# Substitutions in a minibinder against an archaeal DUF552 protein

The target is a DUF552 domain-containing protein from Candidatus Bathyarchaeota archaeon, possibly a single domain of it.

Target sequence: MNEVESKRILSKLQRKYPKKDGWAIQPREGKDKKKPDYLVERRNEANALERVVVDARPLKRITDKDVTRLNTFARNMAGGRSRILGKVFAVPNGVNAEELPKGIIVLFYEPDAPIVETPQIEAVAV

Starting binder, 78 residues: QELEYFDEENLSPEEFELVDFLLDLEDEIEEMIEAAGLEPTDETIEEYIELMPEENRRNLRQMRRNMRRRRLARRAAQ

The two are predicted to dock like this:
């Protein structure tokens, strides 16, 4: 995932989980595969953590394996006085999001097109 | 360790580590299938699972069976 796509995903997350409502968005640091690509969290009135786990892999389709992985992220980020309020896939436009479990949200983003130094006439050919 | 039926939102620490390992292993299997010029389908994944050590075969099949069971239960509740 490149920097342009990361900015588009972050923008969509900021819109759904605004800072004015107390949300903080934490991109994953390092290469810990047990952590989601983004962790979104805030504290509620009881001073308990409320968290959203985000998987932002550029999936071509969302499979049962992907759902299981997202649920394990939720399991890993839950505990103590924290709870998971949401589970999110951030995927490119056009990915089929039908028949997902309740409580899973899909955010669609525009994938970045390759920048070519010589203009390409792809709109004429398919 | 042997994987049994599980709820991925209520995993014990041992189950969590095993499921995490099996998800990575299935990713590796899918990469091998794609490197061979094939599509990762239930059939091709099963063929490559057969190449794994016996413990991994049982656990991968159990994980995949559990994923299917949860999908079907989800559809029945909708």
């Amino acid at each position: 995932m490149n920097e342009v796509e990361s900015k588009r995903i972050l923008s969509k997350l900021q819109r759904k989980y605004p800072k004015k409502d107390g949300w903080a968005i934490q991109p994953r640091e390092g290469k810990d595969k047990k952590k989601p690509d983004y962790l979104v969290e805030r504290r509620n009135e009881a001073n308990a953590l409320e968290r959203v786990v985000v998987d932002a892999r550029p999936l071509k389709r969302i499979t049962d394996k992907d759902v299981t992985r997202l649920n394990t992220f939720a399991r890993n980020m839950a505990g103590g006085r924290s709870r998971i309020l949401g589970k999110v896939f951030a995927v490119p436009n056009g990915v089929n999001a039908e028949e997902l479990p309740k409580g899973i949200i899909v955010l669609f983003y525009e994938p970045d097109a390759p920048i070519v130094e010589t203009p390409q006439i792809e709109a004429v050919a398919v | 360790q042997e994987l049994e039926y599980f709820d991925e939102e209520n995993l014990s620490p041992e189950e969590f580590e095993l499921v995490d390992f099996l998800l990575d292993l299935e990713d590796e299997i899918e990469e091998m299938i794609e490197a061979a010029g094939l599509e990762p389908t239930d059939e091709t994944i099963e063929e490559y699972i057969e190449l794994m050590p016996e413990e991994n075969r049982r656990n991968l099949r159990q994980m995949r069976r559990n994923m299917r069971r949860r999908r079907l239960a989800r559809r029945a509740a909708q």

The site centers on a target helix running through D64, K65, T68, R69, N71, T72, R75 and N76. Around it lie the target's R57, K87 on a strand, and loops carrying K34 and E99 to P101. The binder meets this largely basic surface with an N-terminal loop, helix 1 and helix 3.

All structures and binding outcomes here come from computational prediction, not from measurement. Each variant is compared with the baseline, the best design up to that point.

## D27→E and R71→I

Problem: Say whether D27→E in binder helix 1, together with R71→I in helix 3, raises predicted binding.

Solution: It doesn't; it lowers it, and the baseline stays. Binder D27 forms salt bridges with target R57, K65 and R69, while binder R71 pairs with target D64. The variant has no reliable pose, so its contacts are unknown. Isoleucine cannot form a salt bridge and glutamate shifts the charge outward, but neither substitution can be blamed alone.

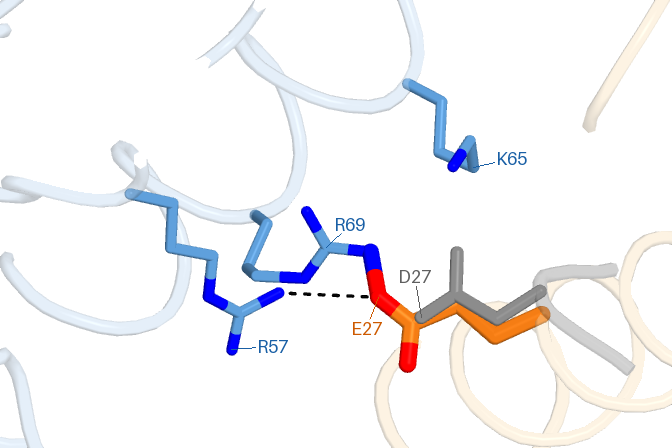
D27→E near target R57, K65 and R69, with the old side chain gray, the new one orange and target residues blue. In every panel, a dashed line is a polar contact in that particular model; the text goes by what most predictions agree on, which may be fewer bonds.

## E30→K

Problem: Explain whether the E30→K variant, altered in helix 1, gains or loses predicted affinity.

Solution: It is predicted to lose a great deal and is dropped. Binder E30 forms a salt bridge with target K65, and the model cannot place the lysine variant with confidence. Reversing the charge probably turns attraction into repulsion.

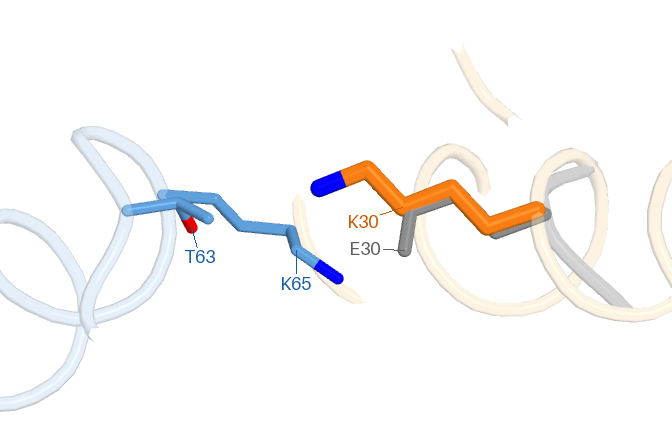
E30→K near target T63 and K65, with the variant laid onto the earlier design's pose.

## M67→Q

Problem: Is the binder predicted to bind better with M67→Q in helix 3?

Solution: Yes, better, and this becomes the baseline. Methionine rests against target D64, K65 and T68. Glutamine keeps the D64 contact and hydrogen-bonds to T68, so an amide seems to suit this polar patch better than a nonpolar chain. Elsewhere, binder E8 gains a hydrogen bond to T68, and binder D27 loses its bridge to target R57.

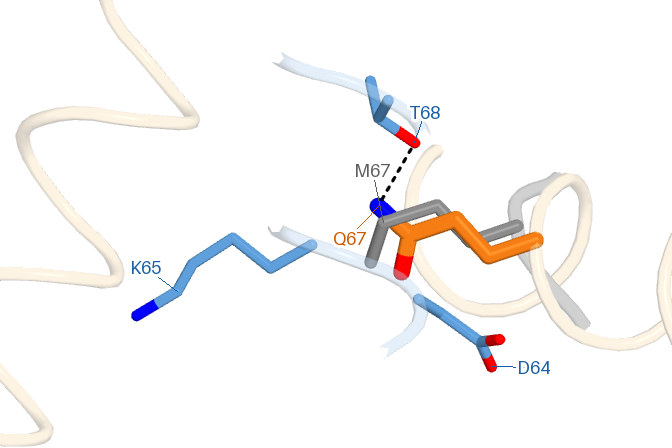
M67→Q beside target D64, K65 and T68.

## L11→W

Problem: Predict the direction in which L11→W, in the binder's N-terminal loop, shifts affinity.

Solution: Upward; affinity likely rises, and W11 joins Q67 in the baseline. Leucine contributes only a backbone hydrogen bond to target R75. Tryptophan keeps it and lies against target T68, N71 and T72, where its broad ring plausibly covers surface that leucine leaves open.

Other contacts rearrange too. Target K34 pairs with binder D20 and D24 in place of E17 and loses touch with binder F16, while binder E9 lets go of target K87.

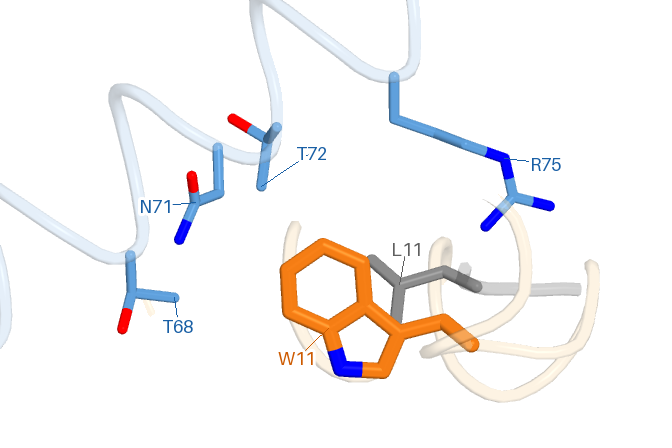
L11→W beside target T68, N71, T72 and R75.

## R74→F

Problem: Say whether R74→F in helix 3 raises predicted binding.

Solution: It doesn't; it lowers it sharply, so R74 stays. The arginine hydrogen-bonds to the backbone of target E99 and leans on P101. Phenylalanine touches target L100, P101 and K102, and binder R70 picks up contacts with target D64, V67 and T68. The added packing apparently cannot replace a hydrogen bond that the ring is unable to donate.

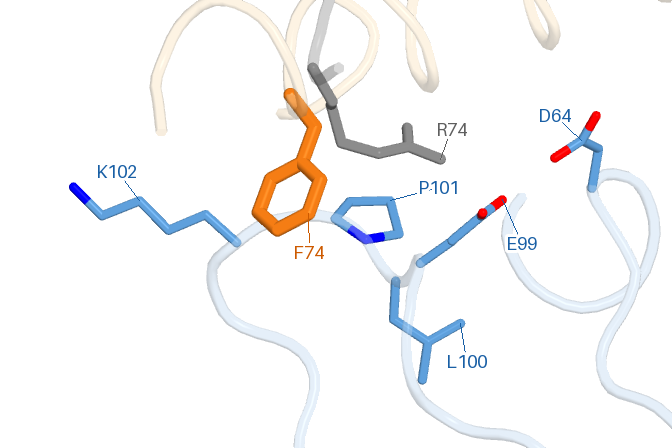
R74→F near target D64 and E99 to K102.

## E8→R

Problem: Explain whether the E8→R variant, altered in the N-terminal loop, gains or loses predicted affinity.

Solution: It is predicted to lose heavily and is discarded. In this baseline's model, binder E8 only grazes target R75, and arginine finds no lasting partner. Binder W11 shifts from target T68 and N71 toward R75, and binder D24 loses target K34. A positive charge near this basic surface may unsettle the loop that positions W11.

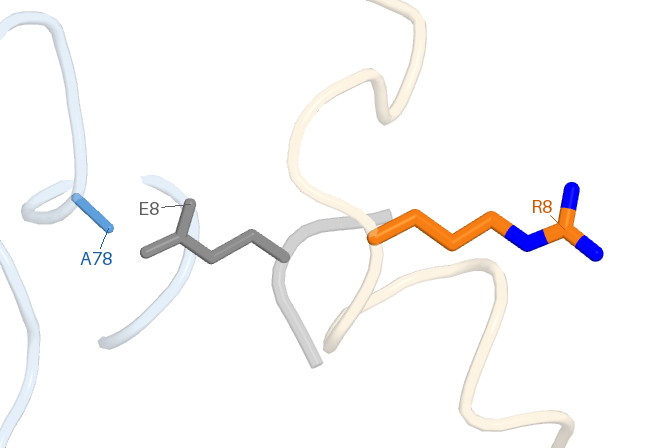
E8→R near target A78.

## R74→K

Problem: Is the binder predicted to bind better with R74→K in helix 3?

Solution: No, worse, and the baseline stands. Lysine hydrogen-bonds to the backbone of target L100, giving up arginine's contacts with E99 and P101. Binder R70 again engages target D64, V67 and T68, while binder F16 loses target N76. Lysine costs less than phenylalanine, which suggests that a charged donor helps but arginine's reach and flat guanidinium group fit best.

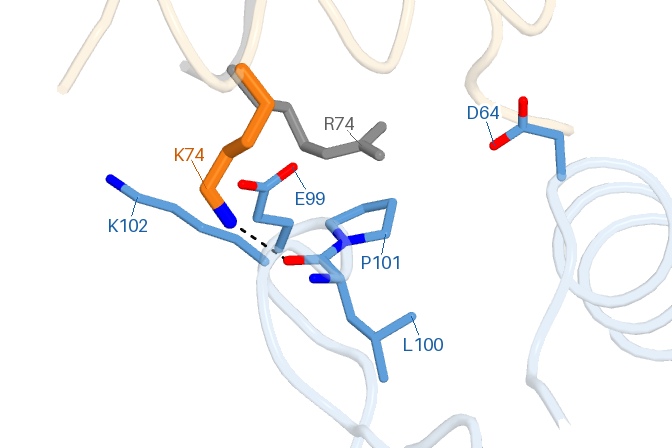
R74→K near target D64 and E99 to K102.

## R75→M

Problem: Predict the direction in which R75→M, in the binder's helix 3, shifts affinity.

Solution: Neither direction; affinity is likely about the same, and the baseline is kept. Binder R75 only brushes target E99 here, and methionine settles against that same residue. Unlike its neighbor R74, this position does not seem to need arginine.

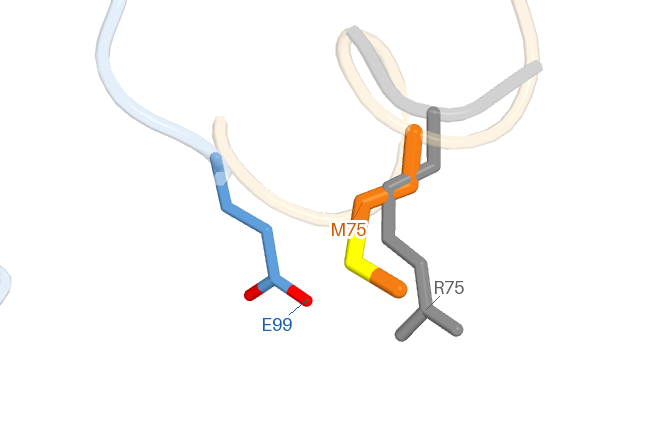
Binder R75→M beside target E99.

## E4→P

Problem: Say whether E4→P, near the binder's N terminus, raises predicted binding.

Solution: It doesn't; predicted binding is flat, so E4 remains. Neither side chain holds a contact with the target, which probably explains the tolerance. Binder E9 regains its salt bridge with target K87, to no evident benefit.

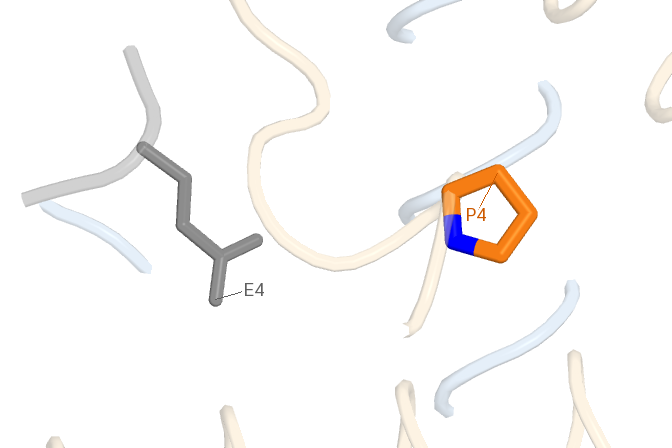
E4→P, with the old binder laid onto the new pose and no target residue close enough to draw.

## D24→W

Problem: Explain whether the D24→W variant, altered in helix 1, gains or loses predicted affinity.

Solution: Predicted affinity falls steeply, and D24 is retained. The aspartate forms a salt bridge with target K34, whereas tryptophan makes no stable contact. Binder W11 also loses target N71. A bulky neutral ring is probably a poor replacement for a small acid facing a lysine-rich loop.

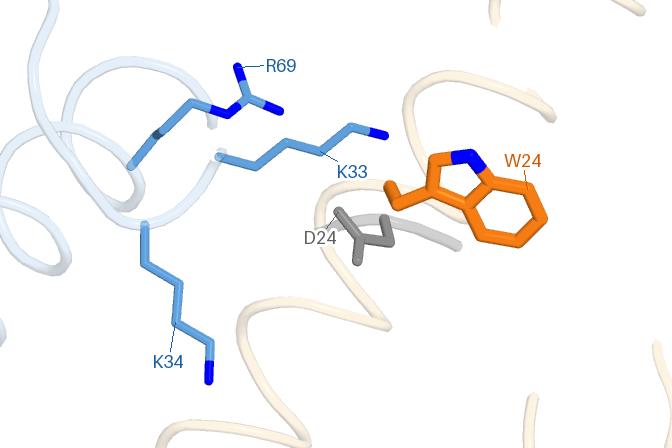
D24→W near target K33, K34 and R69.

## D20→E and R70→A

Problem: Is the binder predicted to bind better with D20→E in helix 1 and R70→A in helix 3?

Solution: Yes, better, and both enter the baseline. Binder D20 touches target K34 and forms a salt bridge with it. The longer glutamate keeps these contacts, reaches target T72 and hydrogen-bonds to N76, although binder D24 loses its bridge to K34. Position 70 has no sustained contact before or after.

Glutamate's reach is a plausible explanation, but removing a positive charge at 70 could also help against a basic target. The credit belongs to the pair.

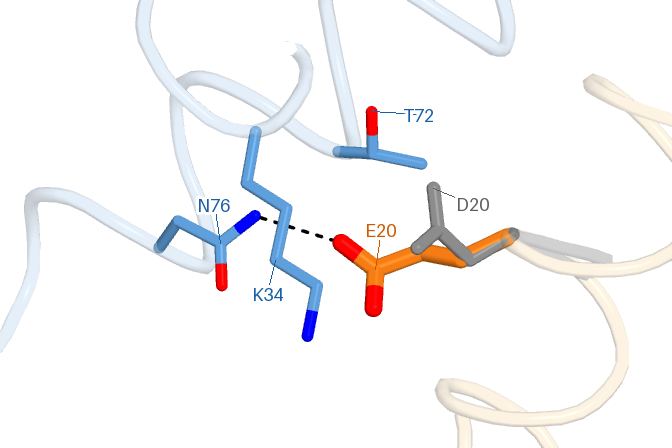
D20→E beside target K34, T72 and N76.

## F16→M

Problem: Predict the direction in which F16→M, in helix 1, shifts affinity.

Solution: Downward; affinity likely drops, so F16 stays. Phenylalanine lies across target T72, R75 and N76, while methionine reaches only T72 and R75. Binder E8 gains a backbone hydrogen bond to target R75, but this does not make up the difference. A rigid, flat ring probably covers this stretch of helix better than a flexible chain.

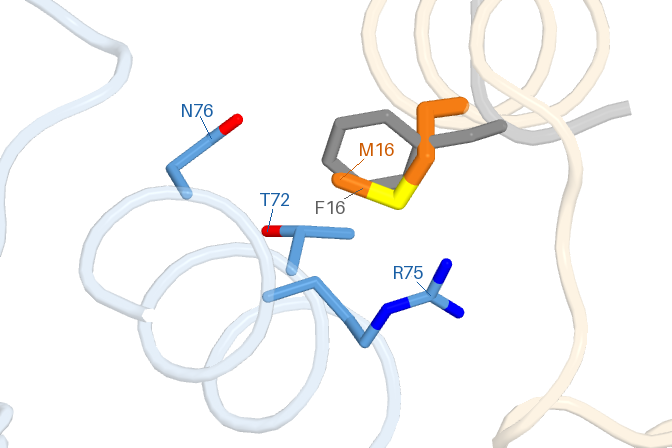
F16→M beside target T72, R75 and N76.

## E9→D and F16→M

Problem: Say whether E9→D in the N-terminal loop, combined with F16→M in helix 1, raises predicted binding.

Solution: It doesn't; it lowers it, and neither is kept. Binder position 9 trades a salt bridge with target K87 for a backbone hydrogen bond to target R75, and M16 again misses N76. Binder W11 loses target T72, while binder E17 gains a bridge to K34. Since F16→M is unfavorable alone, it may account for this loss too.

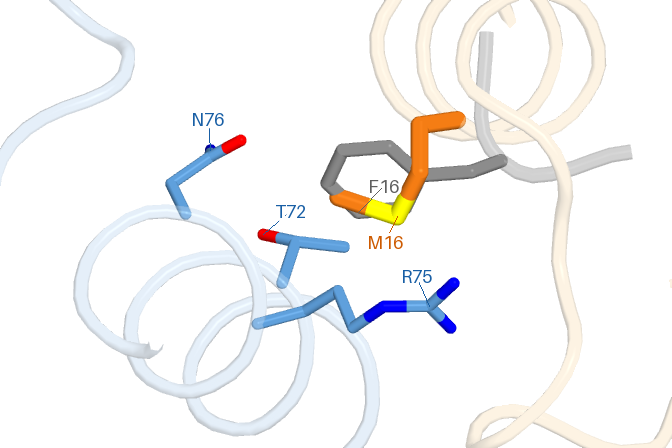
F16→M in the double variant, beside target T72, R75 and N76.

## E8→P and E55→Q

Problem: Explain whether the variant with E8→P in the N-terminal loop and E55→Q in helix 3 gains or loses predicted affinity.

Solution: It loses predicted affinity and is set aside. In the current baseline, binder E8 rests on target T68 and N71 and hydrogen-bonds to both. Proline touches target N71 and R75, with a backbone hydrogen bond to R75, but its side chain cannot form such bonds. Position 55 stays clear of the target either way. The lost E8 bonds are the likelier cause, though the substitutions are not tested separately.

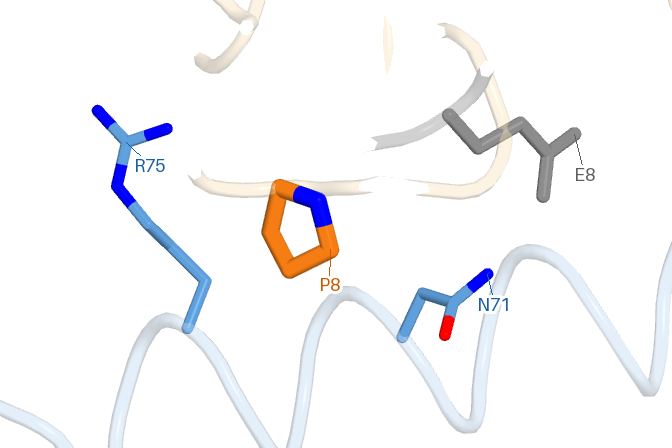
E8→P near target N71 and R75, with the old binder laid onto the new pose.

## E9→D

Problem: Is the binder predicted to bind better with the loop substitution E9→D alone?

Solution: No, about the same, and E9 is kept. Glutamate forms a salt bridge with target K87, which the shorter aspartate scarcely reaches. That bridge therefore seems dispensable, which points further to F16→M as the cause of the loss when the two are combined.

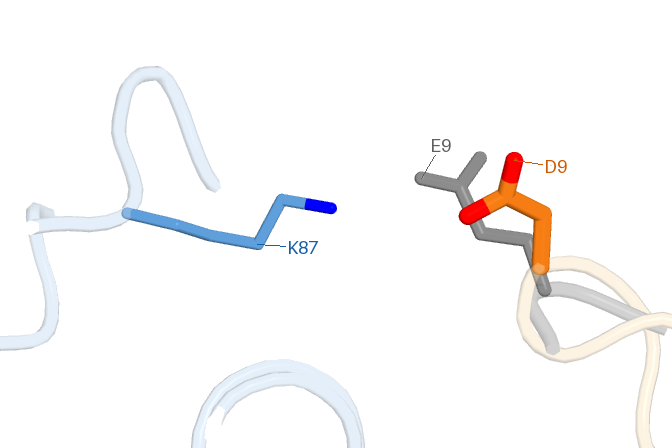
E9→D beside target K87.

## E20→A

Problem: Predict the direction in which E20→A, in helix 1, shifts affinity.

Solution: Downward; affinity likely drops, and E20 stays. Alanine gives up the salt bridge to target K34, the packing on T72 and the hydrogen bond to N76, leaving only a faint touch on K34. Binder E17 pairs with K34 instead but does not compensate. This supports a real role for E20, without showing how much it improves on aspartate.

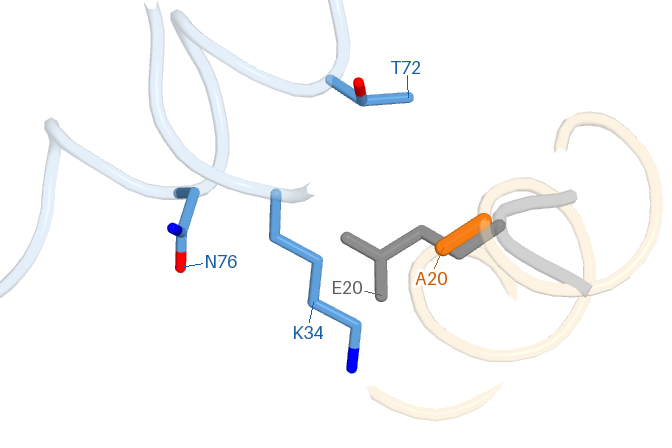
E20→A near target K34, T72 and N76.

## Q62→R

Problem: Say whether Q62→R in helix 3 raises predicted binding.

Solution: It doesn't; predicted binding is level, and the baseline is unchanged. Neither residue engages the target, so the added charge is probably too far from the interface to matter.

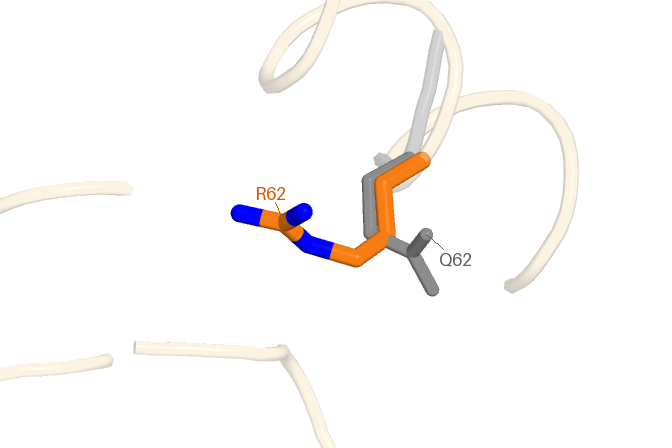
Q62→R, with no target residue close enough to draw.

## The resulting design

The best design carries L11→W, D20→E, M67→Q and R70→A. It is predicted to bind far better than the starting binder, and its interface is modelled with confidence.

Final sequence: QELEYFDEENWSPEEFELVEFLLDLEDEIEEMIEAAGLEPTDETIEEYIELMPEENRRNLRQMRRNQRRARLARRAAQ

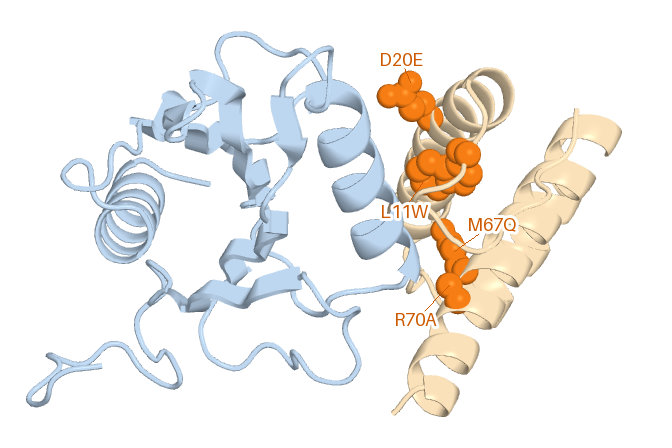
The final complex, with the target pale blue, the binder pale orange and side chains that differ from the start shown as orange spheres.

## What this target wants from a binder

The predictions favor aromatic rings along the target's helix: binder W11 over T68, N71 and T72, and binder F16 over T72, R75 and N76. Polar partners suit the same helix, with binder Q67 hydrogen-bonding to T68 and binder E8 to T68 and N71.

They also favor acids on binder helix 1 facing the target's basic residues. In the final model, E20 pairs with target K34, D24 with K33, D27 with K65 and R69, and E30 with K65. Binder L23 and E26 add packing, though neither is varied. On helix 3, arginine is preferred at 74 for the target's E99 to P101 loop. Binder R71 pairs with target D64 but is never tested alone.

The predictions argue against positive charge at binder positions 8 and 30, tryptophan at 24, alanine at 20, methionine at 16, and phenylalanine or lysine at 74. Binder positions 4, 9, 62 and 75 tolerate the substitutions tried, with no predicted gain.